Nanobody substitutions against a DUF503 protein

The target is a DUF503 domain-containing protein from Sebaldella.

Target sequence: MYVSVLKLKMKLPYSESLKDKRMVKNSVRDKIERNYKALVKEIDTQDNKKVLSLGVIYASSAQTNAEQQINKILEYLERNYDYEFYETEKYIEKF

Starting nanobody: QVQLVESGGGLVQAGGSLRLSCAVSGRTSSIYAMGWFRQAPGKEREFVATIYWDSGSTLYADSVKGRFTISRDTAKNMVFLQMNSLKIEDTALYYCAVKAWGTTGGGNRLSYYRYWGQGTQVTVSS

Predicted structure:
Amino acid sequence: MYVSVLKLKMKLPYSESLKDKRMVKNSVRDKIERNYKALVKEIDTQDNKKVLSLGVIYASSAQTNAEQQINKILEYLERNYDYEFYETEKYIEKF
Amino acid sequence: QVQLVESGGGLVQAGGSLRLSCAVSGRTSSIYAMGWFRQAPGKEREFVATIYWDSGSTLYADSVKGRFTISRDTAKNMVFLQMNSLKIEDTALYYCAVKAWGTTGGGNRLSYYRYWGQGTQVTVSS
């Protein structure tokens, strides 16, 4: 079994409150979970209204599928959200 | 640490075709996506096309959809732009550019592309 992880931070320059950030977080999480069957968690910066830090987790029996899903998820975010993404990292581990 | 060299530009009649190439060297393992941009005299540099390095998925500016095709050869670290049905307004300096892992961004802003080539001139005549 292969587990893949995408870690990223999003700069939210127009977010004026933690409520504004939560709306972006919920939108991003719901679309990723629905469209890619991956788990999405905020992993840092919970108190920072200008930064959304996410961990995305996917599991597959095939290494290629685990890697492709993580790549497709970041591609999806780039197509649908005009934010700066930084500290973007990809991990794949066999279990 | 990534170097980009464009080639294949030239003079072509309207309705004609050209194929641009971009050779990538250096730390190519950091490539997340590659794009083509263009700059006509007196205008700002504008997005033309992008290709995601692993998936091969593509995105095009509306002005080139159906006429231009971006492709890549990951084994040779090359990106191509096939330009068909060329128009006079396609005349520009064409740049190859890289989005790298670490820092990238949504949309096709120039600031999200870390490395740039020097450009190849495409001139379309009537």
């Amino acid at each position: 079994m292969y587990v893949s992880v995408l870690k990223l931070k999003m700069k939210l320059p127009y977010s004026e409150s933690l409520k504004d950030k939560r709306m972006v977080k919920n939108s991003v999480r719901d679309k990723i979970e629905r469209n890619y069957k991956a788990l999405v968690k905020e992993i840092d910066t919970q108190d920072n209204k200008k930064v959304l830090s996410l961990g995305v987790i996917y599991a597959s029996s095939a290494q290629t599928n685990a890697e492709q899903q993580i790549n497709k998820i970041l591609e999806y975010l780039e197509r649908n959200y005009d934010y700066e993404f930084y500290e973007t990292e990809k991990y794949i581990e066999k279990f | 640490q990534v170097q980009l060299v464009e080639s294949g530009g030239g003079l072509v009649q309207a309705g004609g075709s050209l194929r641009l190439s971009c050779a990538v060297s250096g730390r190519t393992s950091s490539i997340y996506a590659m794009g083509w941009f263009r700059q006509a005299p007196g205008k700002e540099r504008e997005f033309v096309a992008t290709i995601y390095w692993d998936s091969g998925s593509t995105l095009y500016a509306d002005s080139v959809k159906g006429r231009f095709t971006i492709s890549r050869d990951t084994a040779k670290n090359m990106v191509f732009l096939q330009m068909n049905s060329l128009k006079i307004e396609d005349t520009a300096l064409y740049y190859c550019a890289v989005k790298a892992w670490g820092t990238t961004g949504g949309g096709n802003r120039l600031s999200y592309y870390r490395y740039w080539g020097q450009g190849t001139q495409v001139t379309v005549s009537s």

All structures and effects on binding here are computed by a predictive model, not measured.

What happens with Gly102His/Gly106Tyr, in the binder's CDR3 loop? Computed binding goes down. Gly102 made backbone hydrogen bonds with target Glu87 and Thr88, and Gly106 with target Tyr83. Bulky rings may disturb this close approach, but the variant has no reliable pose, and neither substitution can be blamed alone.

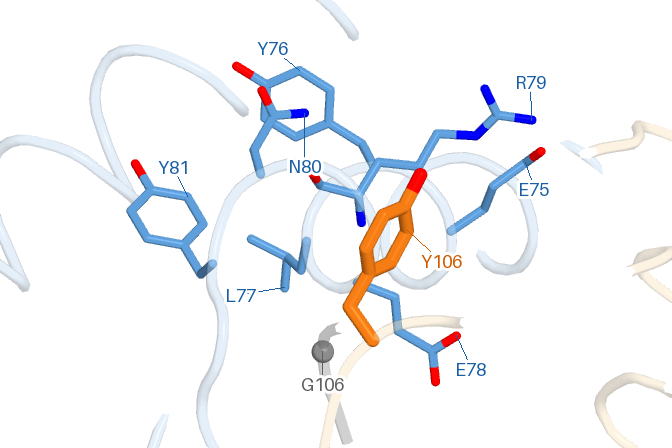
Gly106Tyr laid onto the earlier pose near target Glu78 and Arg79, with the old side chain gray, the new one orange and target residues blue. Dashes in these pictures mark polar contacts in a single prediction; the text counts only contacts that most of the models share.

How about Tyr32Gly/Leu59Met, in CDR1 and CDR2? The pair is inferior by the score. Tyr32 rested against Leu74 and Glu78 on the target's helix and hydrogen-bonded to its Glu75 backbone, while Leu59 only grazed target Arg79. Losing the ring seems the likelier cost, though the new arrangement is uncertain.

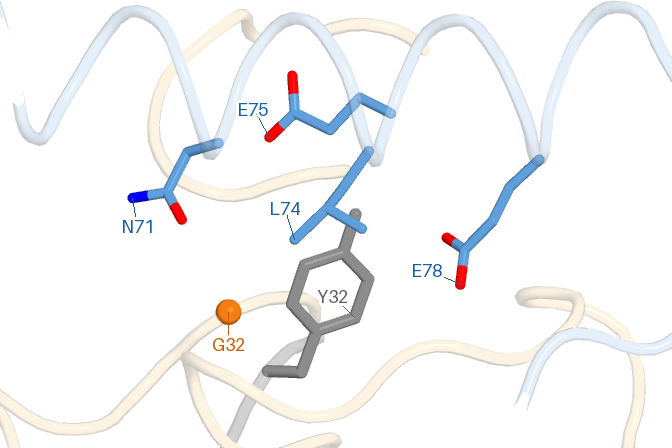
Tyr32Gly beside target Leu74, Glu75 and Glu78.

What does Gly106Arg do on its own? It is predicted to stabilize the complex and becomes the current lead. The backbone bond to target Tyr83 gives way to a hydrogen bond with the target's Arg79 backbone and packing against its Asp82. Binder Thr103 settles against target Glu84 and Tyr86, while binder Thr104 loses its packing with target Phe85. A positive side chain plausibly suits this acidic neighborhood.

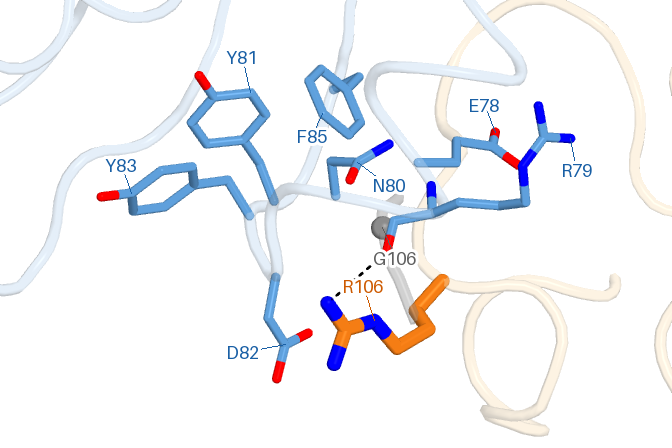
Gly106Arg among target Arg79, Asp82 and Tyr83.

Suppose we add Ser55Asp/Lys99Ser, in CDR2 and CDR3? Computed binding falls sharply, leaving no dependable pose. Ser55 hydrogen-bonded to target Glu75, and Lys99 formed a salt bridge with target Glu78. Both substitutions make the binder more negative opposite these glutamates, which probably hurts.

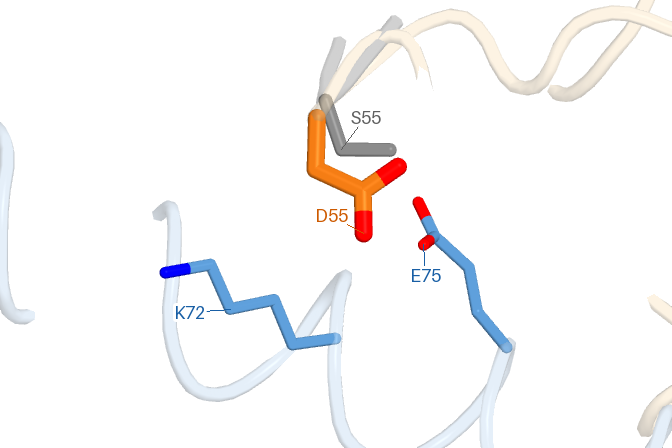
Ser55Asp laid onto the earlier pose near target Lys72 and Glu75.

What does one added methyl group do in Gly102Ala? It is expected to reduce affinity greatly. Glycine adopts backbone angles that other residues find difficult, and its bonds to target Glu87 and Thr88 may depend on that freedom. Without a trustworthy structure, this remains an inference about the present pose.

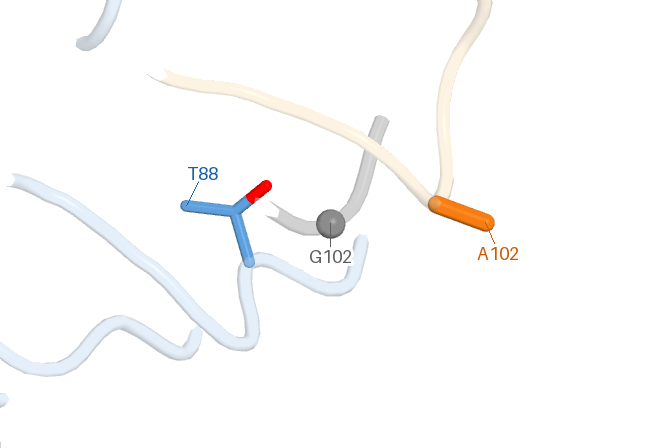
Gly102Ala beside target Thr88.

And Thr104Trp/Arg106Asn, further along CDR3? This variant is far inferior by the score and cannot be placed reliably. Thr104 hydrogen-bonded to target Glu78 and the target's Phe85 backbone. Tryptophan replaces its hydroxyl with a large ring, while asparagine removes the positive charge beside target Asp82, and either could be responsible.

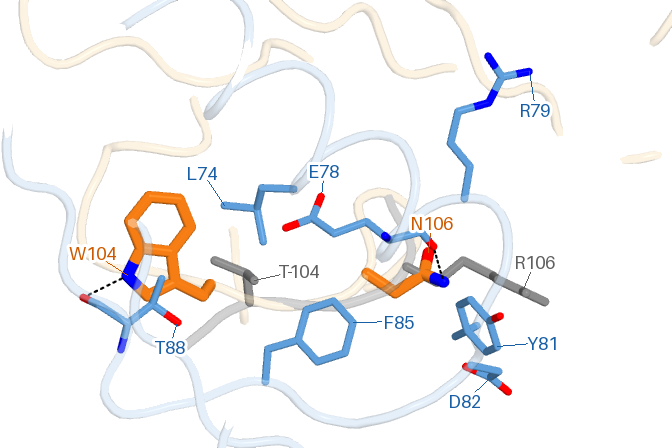
Thr104Trp/Arg106Asn near target Glu78, Asp82 and Phe85.

How does Tyr52Asp fare in CDR2? It is predicted to destabilize the complex severely. Tyr52 lay against target Glu75 and hydrogen-bonded to target Glu78. No clear pose emerges, but aspartate presumably lacks the reach for these contacts and is repelled by both glutamates.

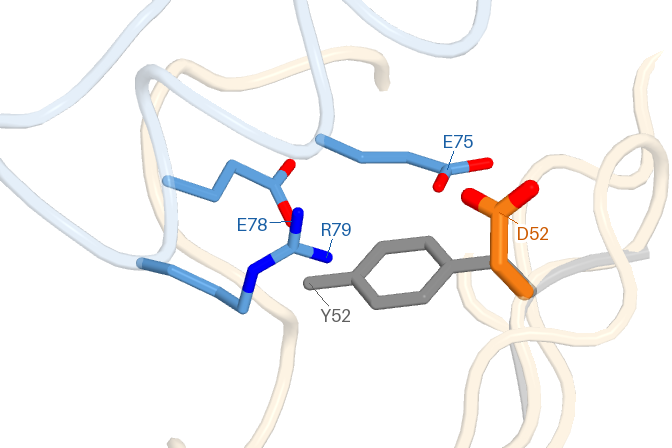
Tyr52Asp laid onto the earlier pose near target Glu75, Glu78 and Arg79.

What follows from Tyr32Trp/Asp54Arg? Computed binding drops steeply, and the placement becomes uncertain. Tyr32 covered target Leu74, and Asp54 in CDR2 hydrogen-bonded to target Asn71. The larger replacements may crowd the helix, and added positive charge is evidently no guarantee, even on an acidic surface.

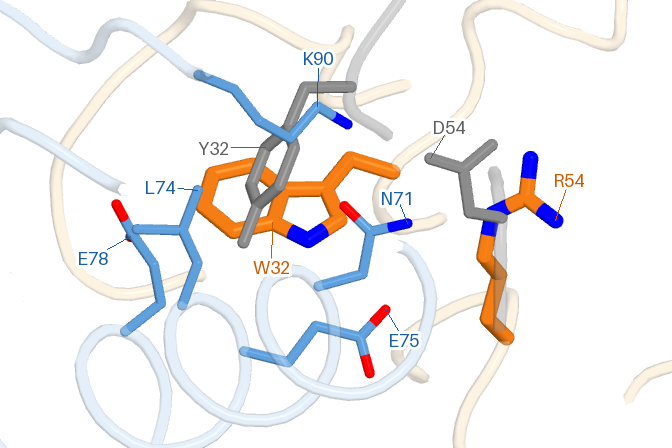
Tyr32Trp/Asp54Arg near target Asn71, Leu74 and Glu75.

What about Tyr32Phe/Asn108Arg? Computed binding goes up, and both substitutions join the current lead. Phe32 gives up the hydroxyl's hydrogen bond but lies against target Leu74, Glu75 and Glu78. Binder Ser57 and Gly105 gain hydrogen bonds to target Glu75 and Glu78, respectively. Position 108 in CDR3 has no lasting contact before or after. Better ring seating or longer-range attraction could explain the gain, and the pair does not separate them.

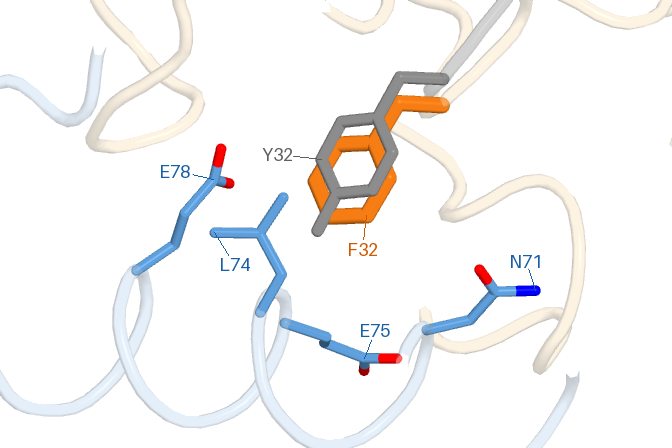
Tyr32Phe beside target Leu74, Glu75 and Glu78.

What if Arg109Ser/Tyr112Arg moves a positive charge along CDR3? The result is much inferior by the score. The salt bridge from Arg109 to target Asp82 disappears, and where Tyr112 leaned on target Glu84, arginine only skims that residue and its neighbor Phe85. The binder also shifts, losing contacts that include its Gly102 bond to target Glu87. The original side chains may together have steadied this pose.

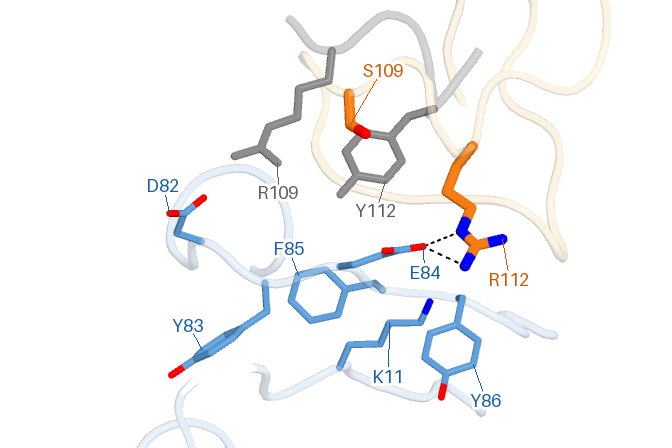
Arg109Ser/Tyr112Arg near target Asp82, Glu84 and Phe85.

How does Gly102Ala/Thr104Lys compare? It is expected to reduce affinity substantially and yields no convincing pose. Lysine removes the hydroxyl that bonded to target Glu78. Since alanine at 102 was already damaging alone, we cannot tell what lysine contributes, only that it brings no rescue.

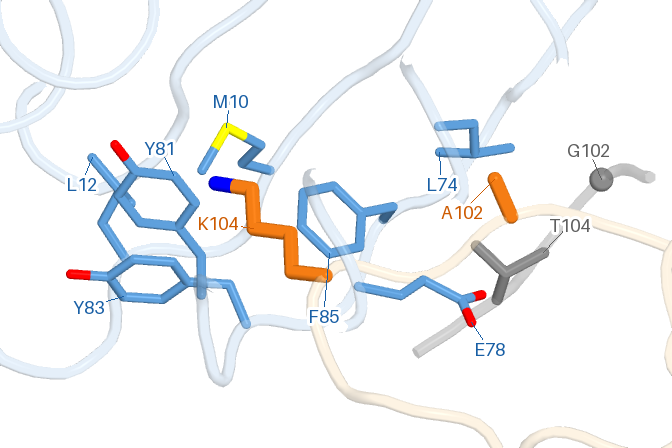
Gly102Ala/Thr104Lys laid onto the earlier pose near target Glu78, Tyr83 and Phe85.

What, then, of Gly102Tyr? It is predicted to stabilize the complex and is carried into the current lead. Tyr102 keeps none of glycine's bonds to target Glu87 and Thr88 and makes no persistent contact itself. Instead, the pose shifts. Binder Phe32 trades target Glu78 for Asn71, while binder Tyr52 and Ser57 gain packing against target Glu78 and Arg79, respectively. Binder Asp54 and Trp101 lose theirs against target Asn71 and Leu6.

In this arrangement, binder Arg106, Arg108 and Arg109 form salt bridges with target Glu93, Glu67 and Glu89, respectively. The benefit probably comes from this reseating, though the contacts do not explain why tyrosine achieves it and alanine does not.

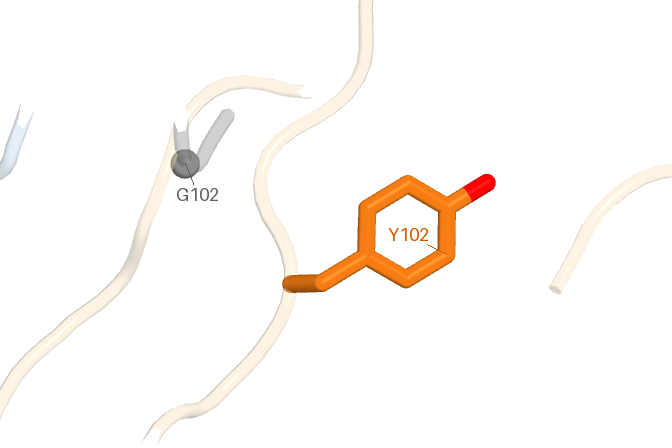
Gly102Tyr, with the old binder laid onto the new pose.

Back in CDR2, what does Ser55Ala/Ser57Glu do? Computed binding goes far down, with no settled pose. Both serines hydrogen-bonded to target Glu75. Alanine has no hydroxyl to offer, and glutamate likely repels that partner, despite having target Arg79 nearby.

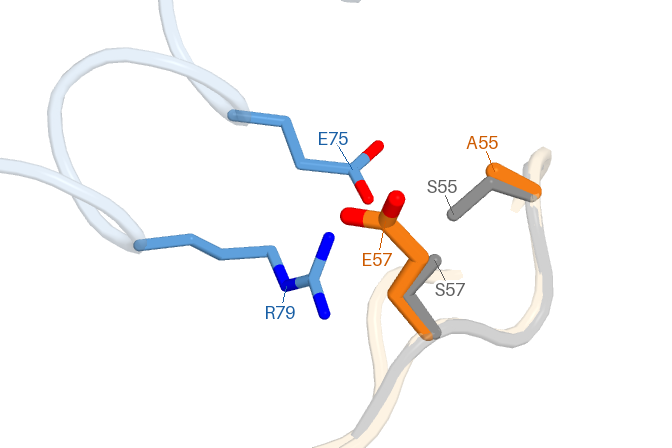
Ser55Ala/Ser57Glu laid onto the earlier pose near target Glu75 and Arg79.

How does a positive charge fare in Tyr52Lys? It is predicted to destabilize the complex strongly. Tyr52 now spans target Glu75, Glu78 and Arg79, still hydrogen-bonding to Glu78. The variant's geometry is unresolved, but with both charges faring badly, the ring and its hydroxyl seem to be what matters.

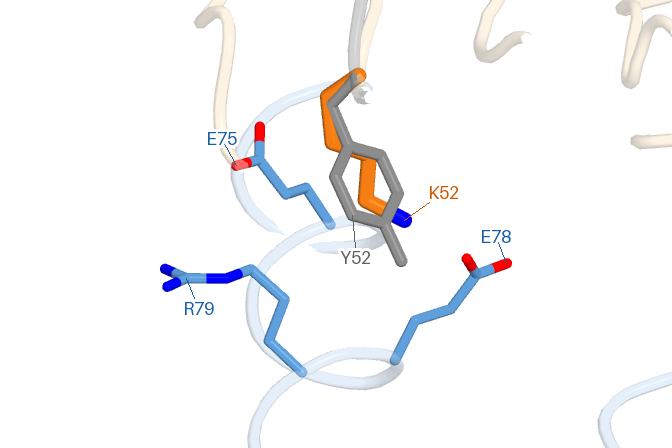
Tyr52Lys laid onto the earlier pose near target Glu75, Glu78 and Arg79.

What comes of Leu59Phe/Tyr112Asp? A large loss of affinity is expected, and no credible pose remains. Leu59 rested on target Arg79, while Tyr112 lay across target Phe85, Tyr86 and Thr88, hydrogen-bonding to the last. Aspartate would forfeit that aromatic packing, although a bulkier residue at 59 may also contribute.

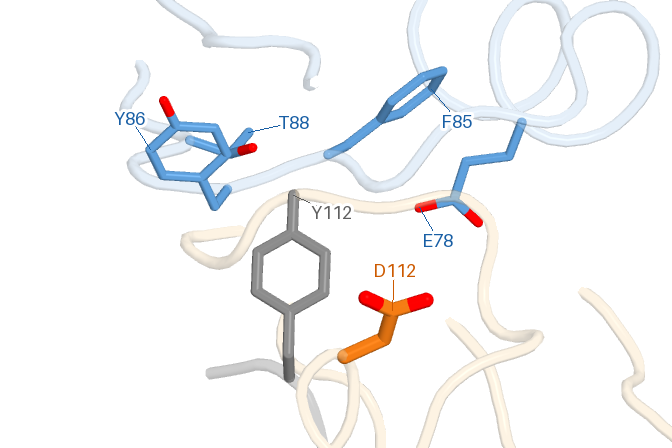
Tyr112Asp laid onto the earlier pose near target Phe85, Tyr86 and Thr88.

And Leu59Ile by itself? Computed binding is essentially unchanged, so the current lead keeps leucine. Isoleucine only brushes target Arg79, and binder Arg108 loses its salt bridge with target Glu67, suggesting that neither contact is decisive.

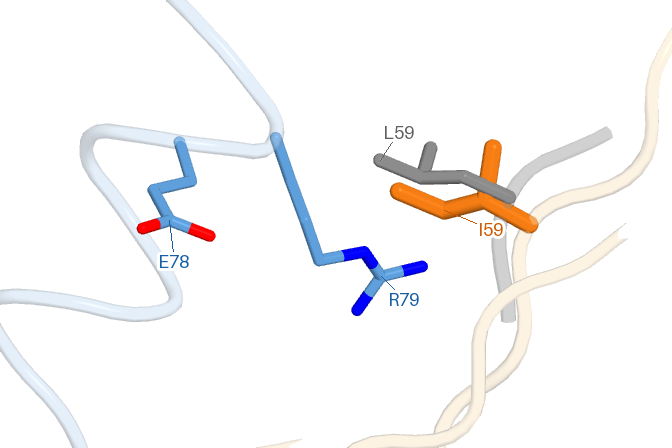
Leu59Ile near target Glu78 and Arg79.

What does a hydrophobic side chain do in Tyr52Val? Computed binding goes down markedly. Short, branched valine probably cannot cover target Glu75 and Arg79, and it has no hydroxyl for target Glu78. Its pose is uncertain, but the outcome agrees with those for aspartate and lysine.

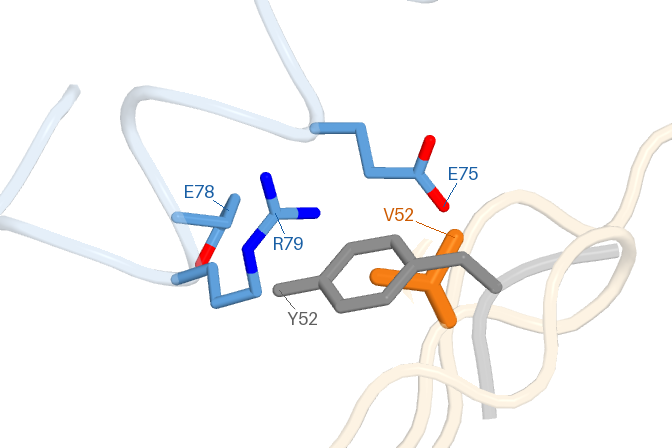
Tyr52Val near target Glu75, Glu78 and Arg79.

What is the effect of Gly107Leu in CDR3? It is far inferior by the score. Gly107 only lightly met target Lys90 and Tyr91, and leucine finds no stable partner, yet binder Tyr112 loses its hydrogen bond to target Thr88. Direct contacts explain little here, so the cost may lie in loop shape.

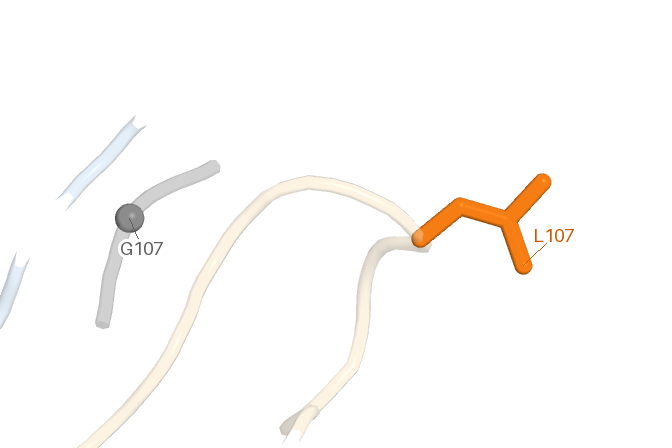
Gly107Leu, with the old binder laid onto the new pose.

The best design overall carries Tyr32Phe/Gly102Tyr/Gly106Arg/Asn108Arg. Its interface is modelled with confidence, and its computed binding is far above that of the start.

Final nanobody: QVQLVESGGGLVQAGGSLRLSCAVSGRTSSIFAMGWFRQAPGKEREFVATIYWDSGSTLYADSVKGRFTISRDTAKNMVFLQMNSLKIEDTALYYCAVKAWYTTGRGRRLSYYRYWGQGTQVTVSS

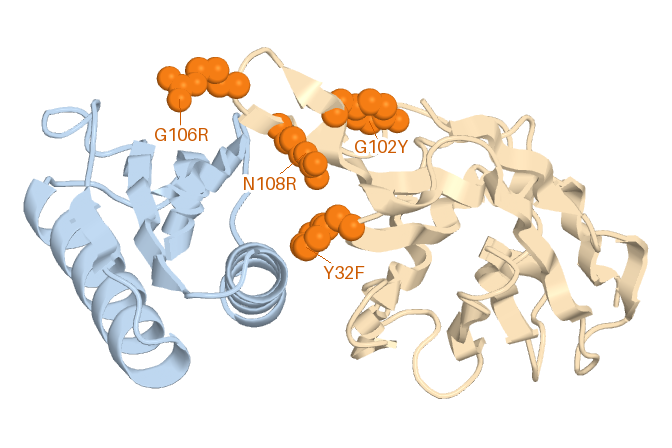
The whole final complex, with the target pale blue, the binder pale orange and side chains that differ from the start as orange spheres.

So what does this target want from a binder? Along its helix, the predictions favor aromatic rings and partners for glutamate: binder Phe32 over target Leu74, binder Tyr52 and Lys99 engaging target Glu78, and the binder's Ser55 and Ser57 hydroxyls at target Glu75. Binder position 59 accepts leucine or isoleucine.

Along the neighboring target loop and strand, they favor binder Trp101 reaching from target Leu74 to Lys90, binder Tyr112 across target Phe85, Tyr86 and Thr88, and the binder's Leu110 backbone paired with target Thr88. Arginines at binder positions 106, 108 and 109 meet the surrounding glutamates, while binder Tyr102 and Gly107 seem to matter through loop shape.

The predictions disfavor replacing binder Tyr52, alanine at 102 and leucine at 107. With less certainty, because those substitutions came in pairs, they also disfavor new acidic residues facing target Glu75, glycine or tryptophan at binder position 32, and losing the binder's ring at 112.